Scientist: The target is an Immunity protein 63 domain-containing protein from Bacteroidota: MNLLTTLQQYTSQIMDDPLLSGGQQEQKMIQVFDLCHFIDVYDHSLEIVDYKHKICVVKDRGVRKGIYFCDLIYNTRYCFDKWFYRRENITTTRNQLKIKELWFVSVVESLLSDDLTDSRAFVQKNGVKNLYDQIFYFNFSQSIIKKIN

The starting nanobody, numbered sequentially, is: QVQLQESGGGLVQAGGSLRLSCAASGRTYGIQIMGWFRQAPGKEREFVAAIRMYRRSTKYVDSVKGRFTISRDNSKNTVYLEMNSLKPEDTAVYYCGASTGFNIVQFEPSNVLYWGQGTQVTVSS

Predicted complex (target, then binder):
């Protein structure tokens, strides 16, 4: 997959969509950048299926997986939406998206350290380990990905 | 297919301030990092500052930290460099650069995809 070409197509679609407000465009642009950047750092073999919804869908060697990006620094409305931390909603999402695994990615922007403290605290507070199959710390600024145990 | 146009350069006394602007036009979709480099006569082009266009990450060379501030206005596809407490060693041609790469830490001349024409900054003692 050519990530640059894919990114250019998706960003053009977002920015040219007349139904999106400027705020909606910014949120979707952040999501598509997070997804493409995560793939670039973690595993180039992941194929994007759906980037337009709050939970992105990829194929990992034929297996459908969902990815939810939570940006602790921008404090986005979606990251603090309790909907994503309730079992009923996660179960429904898995079924509707036909995914075998659901990944949680805690996005952090820091040039000074790759400290997982805030990400670990957020994961514990919201019971993320009970709801998501894989949990990642993603330092967007340094392009570092670590699993959260 | 992206054009970068710098403005705001000029002559200023040491201790003074300038604000540089870089407007991007054309097919700007996919640009993730914009920033500034500078080149003094006989020297290599060096990194000054960078910003992500859709996140808050910034990066500065150590010699300008606390004096220079990079910012952006995405509605105008424009990046700004506010330069305060200018020193004679800041004298250079300042170039705007843009990249589709994801890693702001690796924003270097070899990874810049689009360059501006440059704007002269001269700081007299």
């Amino acid at each position: 997959m050519n990530l640059l070409t894919t990114l250019q197509q998706y960003t053009s679609q977002i920015m040219d969509d007349p139904l999106l407000s400027g705020g909606q465009q910014e949120q979707k642009m952040i999501q598509v950048f997070d997804l493409c950047h995560f793939i670039d750092v973690y595993d180039h073999s992941l194929e994007i299926v759906d980037y337009k919804h709050k939970i992105c869908v990829v194929k990992d060697r034929g297996v459908r997986k969902g990815i939810y990006f939570c940006d602790l620094i921008y404090n986005t409305r979606y990251c603090f939406d309790k909907w994503f931390y309730r079992r009923e909603n996660i179960t429904t999402t898995r079924n509707q998206l036909k995914i075998k695994e659901l990944w949680f990615v805690s996005v952090v922007e820091s040039l000074l350290s790759d400290d997982l403290t805030d990400s670990r605290a957020f994961v514990q507070k919201n019971g993320v380990k009970n709801l998501y199959d894989q949990i990642f710390y993603f330092n967007f600024s340094q392009s570092i990905i670590k699993k959260i145990n | 297919q992206v054009q970068l146009q710098e403005s705001g350069g000029g002559l200023v006394q040491a201790g003074g301030s300038l604000r540089l602007s870089c407007a991007a036009s054309g097919r700007t979709y996919g640009i993730q990092i914009m920033g500034w480099f500078r080149q003094a006569p006989g020297k290599e082009r060096e990194f000054v500052a960078a910003i992500r266009m859709y996140r808050r990450s910034t990066k500065y060379v150590d010699s300008v930290k606390g004096r220079f501030t990079i910012s952006r206005d995405n509605s105008k596809n424009t990046v700004y460099l506010e330069m305060n407490s200018l020193k004679p060693e800041d004298t250079a041609v300042y170039y705007c650069g843009a990249s589709t790469g994801f890693n702001i830490v690796q924003f270097e001349p070899s990874n810049v995809l689009y360059w501006g024409q440059g704007t002269q900054v001269t700081v007299s003692s």

Colleague: Every structure and binding outcome here is predicted, and none is measured.

Scientist: Does the nanobody's F102Y+I104N variant bind more tightly or more loosely than the starting design?

Colleague: More loosely, the prediction says. In CDR3, F102 originally rests against target L7, C36 and H37, and I104 against target S141. The variant has no reliable placement. Added polarity may be unwelcome, but neither edit can be singled out.

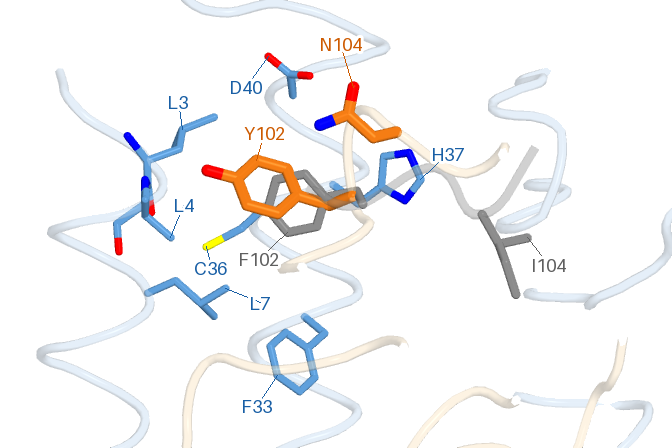
F102Y+I104N near target L7, C36 and H37, with old side chains gray, new ones orange and target residues blue. These views use one predicted model apiece and draw its polar contacts as dashes; some don't hold up in repeat predictions, and the text doesn't count them.

Scientist: Is it correct that Y54E+R55S outperforms the working design?

Colleague: No, it is predicted to do far worse, with no settled pose. In CDR2, Y54 normally covers target M29 and F33, while R55 forms salt bridges with target D34, D71 and E109. Removing a positive charge and adding a negative one near those acids is probably costly.

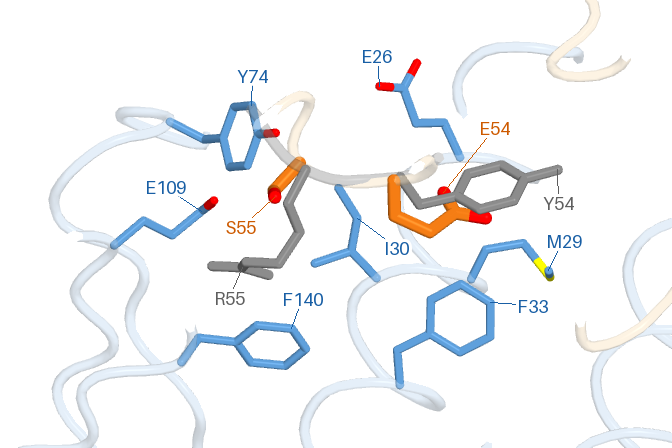
Y54E+R55S overlaid on the earlier pose, near target M29, F33, E109 and F140.

Scientist: Sort Y29G+G30H+R52K+R56E: stronger binder, weaker binder or no change?

Colleague: Weaker, as modelled, and its placement is uncertain. The edits remove the binder's Y29 side chain, which meets target S12 and M15 and hydrogen-bonds to D16. They also alter residues touching target T11, F140 and Y74, so the cause is unresolved.

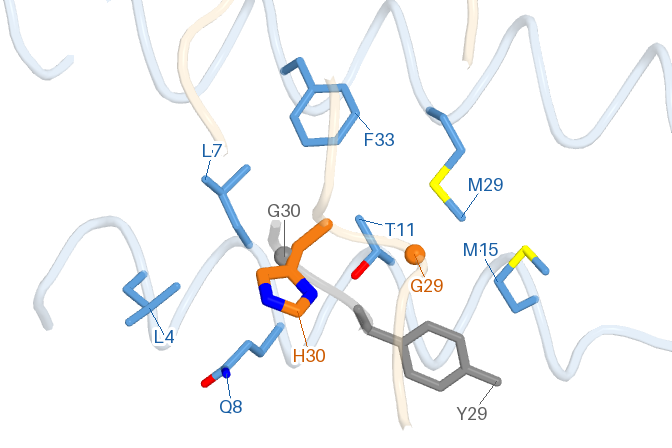
Y29G+G30H, part of this variant, near target Q8, T11 and M15.

Scientist: Does R52Q tighten or loosen binding?

Colleague: It tightens predicted binding and enters the working design. Both arginine and glutamine at this CDR2 position lie against target F140, so the contacts don't explain the gain. Perhaps a neutral side chain is easier to bury there.

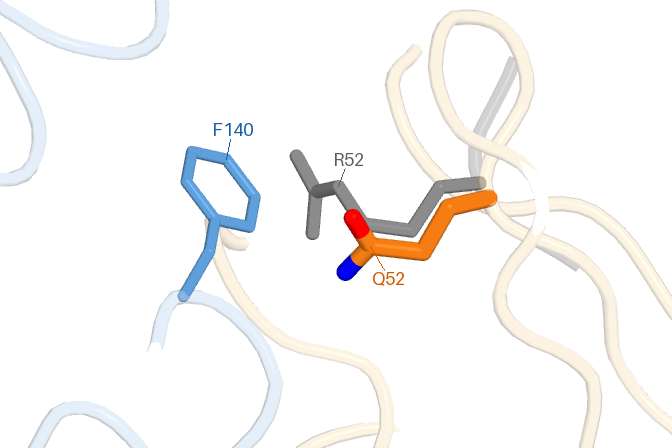
R52Q beside target F140.

Scientist: Does Y54M outperform that new working design?

Colleague: No, it is predicted to underperform, so tyrosine stays. Methionine still meets target M29 and F33, but the binder's F102 loses contact with target D40. The ring may support this particular pose better.

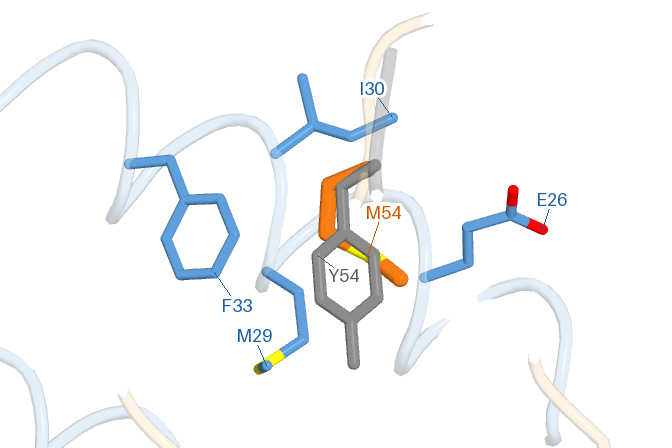
Y54M near target E26, M29, I30 and F33.

Scientist: Where does R55Q fall: stronger, weaker or unchanged?

Colleague: Far weaker in the prediction, with no dependable pose. The binder's arginine pairs with target D34, D71 and E109 and leans on F140. Glutamine is shorter and cannot form salt bridges, which suggests that this acidic cluster needs a long, positive partner.

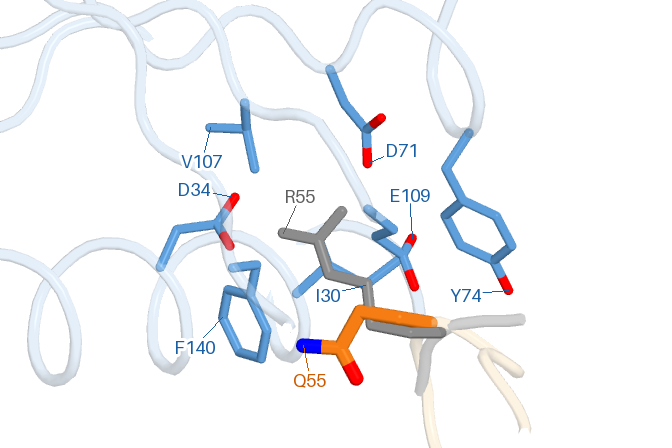
R55Q overlaid on the earlier pose, near target D34, D71, E109 and F140.

Scientist: Is binding tighter or looser with G30S+Y54M+N103Q+V105H?

Colleague: Tighter, as computed, and all four edits carry forward. The pose shifts: binder S30 meets target Q8, and M54 reaches target I30 as well as M29 and F33. Binder Q103 trades asparagine's hydrogen bond to target S143 for one to D40 and also touches V41, while binder H105 only grazes the surface.

Elsewhere, binder Q52 moves from target F140 to F33, and F102 gains target L3 and F33, though some packing on target S12 and E109 goes. Fuller coverage of the helices may explain the gain, but no single edit can claim it.

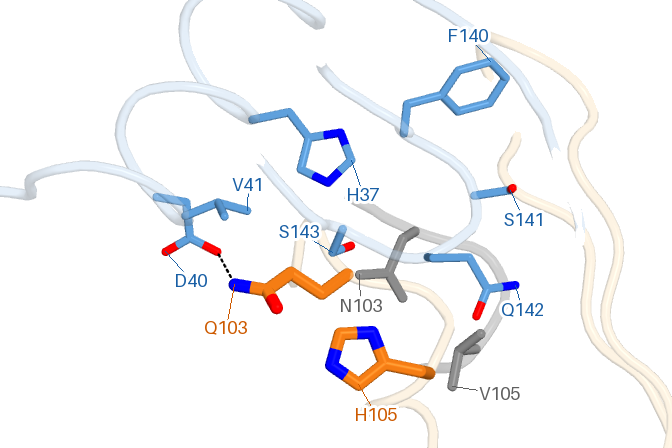
N103Q+V105H, part of this variant, near target D40, V41, Q142 and S143.

Scientist: Would you say Y29N+S57F+T100V+I104D beats the working design?

Colleague: No, it is predicted to fall far behind and cannot be placed reliably. Beforehand, binder Y29 touches target T11 and M15, S57 touches target F140 and S141, and T100 touches target L4, while I104 makes little contact. Lost aromatic packing, crowding at 57 or the new charge could each contribute.

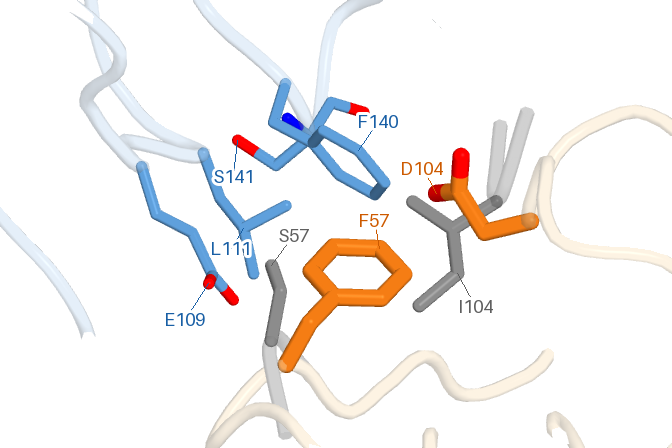
S57F+I104D, part of this variant, near target E109, L111, F140 and S141.

Scientist: Classify the reversal M54Y: stronger, weaker or no change?

Colleague: Weaker by prediction, so methionine stays. Tyrosine misses target I30, binder Q52 and F102 lose target F33, and Q103 loses target V41. Binder R55 regains its salt bridge to target E109, apparently not enough to compensate. Since tyrosine beats methionine in the earlier setting, the preference seems to depend on the surrounding residues and pose.

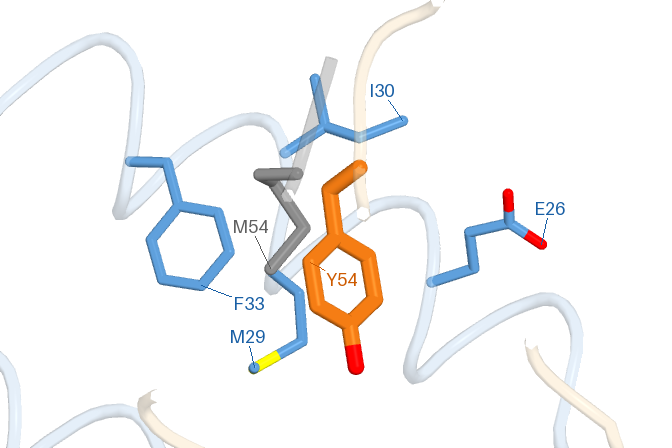
M54Y near target M29, I30 and F33.

Scientist: Does S30G+Q32N bind more tightly or more loosely?

Colleague: More tightly, as modelled, and it becomes the working design. In CDR1, glycine only brushes target Q8, where serine sits snugly, and the shorter asparagine keeps target F33 but gives up L7. These reduced contacts don't explain the improvement.

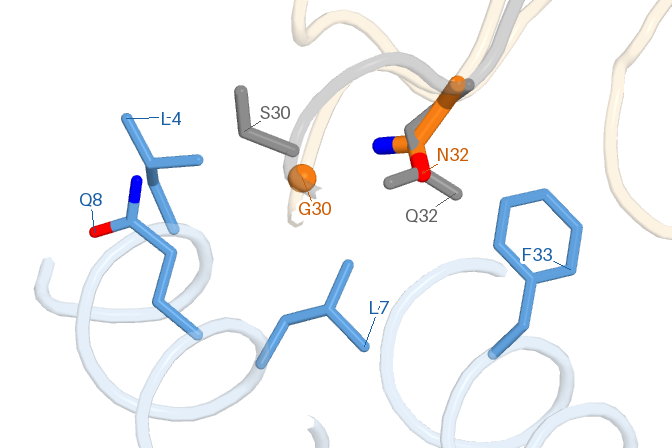
S30G+Q32N near target L4, L7, Q8 and F33.

Scientist: Is it fair to say M53R outperforms the working design?

Colleague: No, it is expected to underperform. Neither residue at this CDR2 position touches the target consistently, but the binder's neighbouring M54 loses target I30, suggesting an indirect effect through the loop.

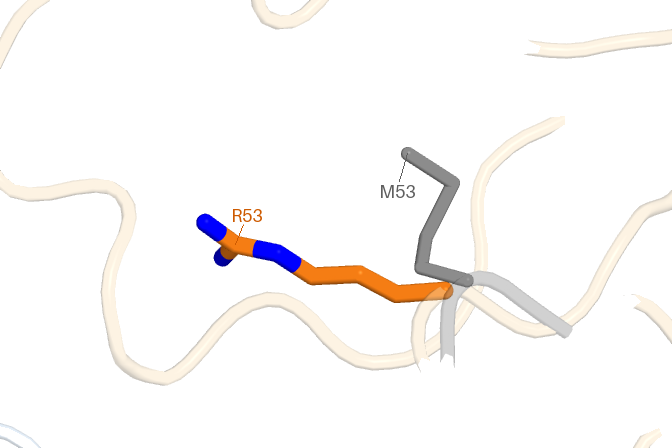
M53R, with no target residue close enough to be drawn.

Scientist: Which bin does F102S go in: stronger, weaker or unchanged?

Colleague: Far weaker, computationally, with no convincing pose. The binder's phenylalanine nestles among target L3, L7, F33, C36, H37 and D40, with a backbone hydrogen bond to H37. Small, polar serine probably leaves this largely hydrophobic site unfilled.

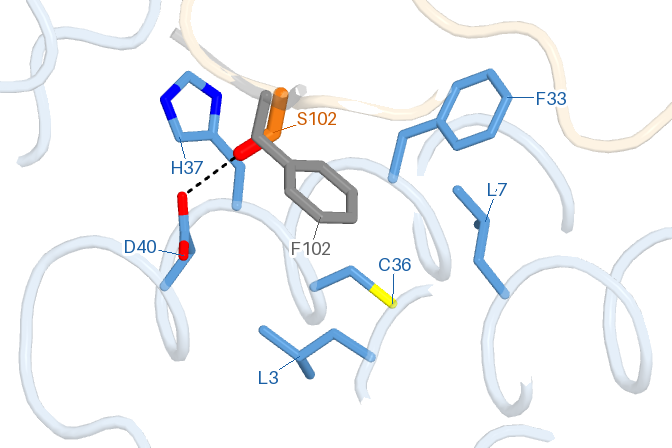
F102S among target L3, L7, F33, C36, H37 and D40.

Scientist: Does Y29N+G30R+F102W+Q103I make binding tighter or looser?

Colleague: Far looser, the prediction says, and no clear pose emerges. The binder loses the ring lying on target T11 and M15 and the amide bonding to target D40. Arginine and tryptophan also add bulk where room may be limited. These effects cannot be separated.

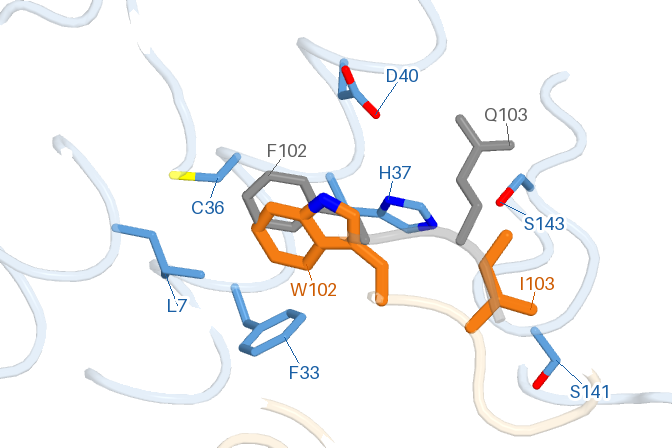
F102W+Q103I, part of this variant, near target F33, H37, D40 and S143.

Scientist: Does Q52S+M54Y+Q103N+H105V improve on the working design?

Colleague: No, its predicted binding is far worse. Binder S52 loses target F33, and Y54 misses target I30. Binder N103 hydrogen-bonds to the backbone of target Q142 instead of to D40, V105 settles against target Q142, and F102 loses target L3. New bonds from binder R55 and S57 to target E109 don't rescue it, suggesting that the helix contacts matter more.

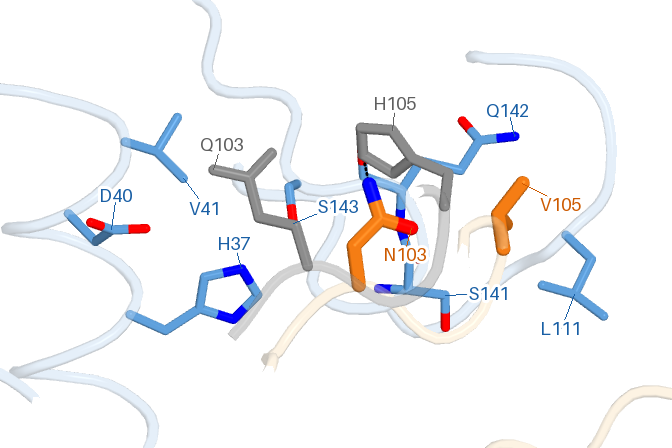
Q103N+H105V, part of this variant, near target D40, V41, Q142 and S143.

Scientist: Sort M54E: stronger binder, weaker binder or no change?

Colleague: Stronger, as predicted, and the edit is kept. Like methionine, glutamate lies against target M29, I30 and F33, so the contacts leave the gain unexplained. Its carbon stem may preserve the packing while its charged tip stays in water. This also points to R55S as the likelier problem in Y54E+R55S, although the surroundings differ.

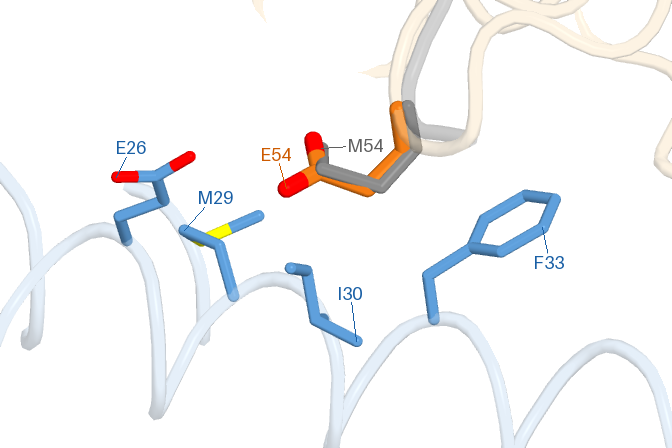
M54E near target E26, M29, I30 and F33.

Scientist: Which design is best overall?

Colleague: The one carrying Q32N+R52Q+Y54E+N103Q+V105H, which has a confidently modelled interface and is predicted to bind far better than the start: QVQLQESGGGLVQAGGSLRLSCAASGRTYGINIMGWFRQAPGKEREFVAAIQMERRSTKYVDSVKGRFTISRDNSKNTVYLEMNSLKPEDTAVYYCGASTGFQIHQFEPSNVLYWGQGTQVTVSS

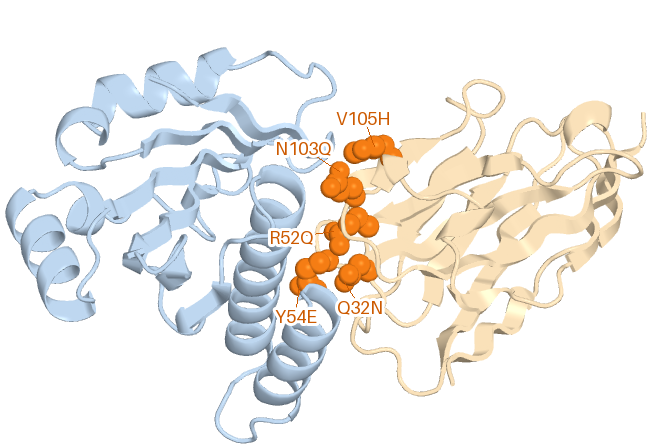
The final complex, with the target pale blue, the binder pale orange and side chains that differ from the start as orange spheres.

Scientist: What does this target want from a binder?

Colleague: The predictions favor two anchors, each supported by a single edit: a positive arginine at 55 facing target D34 and D71, and phenylalanine at 102 against the hydrophobic helix surface. They also favor glutamine over arginine at 52, and glutamate at 54 once the pose lets that position reach target I30. Grouped edits give less certain support to tyrosine at 29, glycine at 30 with asparagine at 32, and glutamine at 103 reaching target D40.

They argue against neutralizing 55, making 102 small and polar, putting arginine at 53, or giving up contacts with target I30, F33 and V41 for bonds to target E109.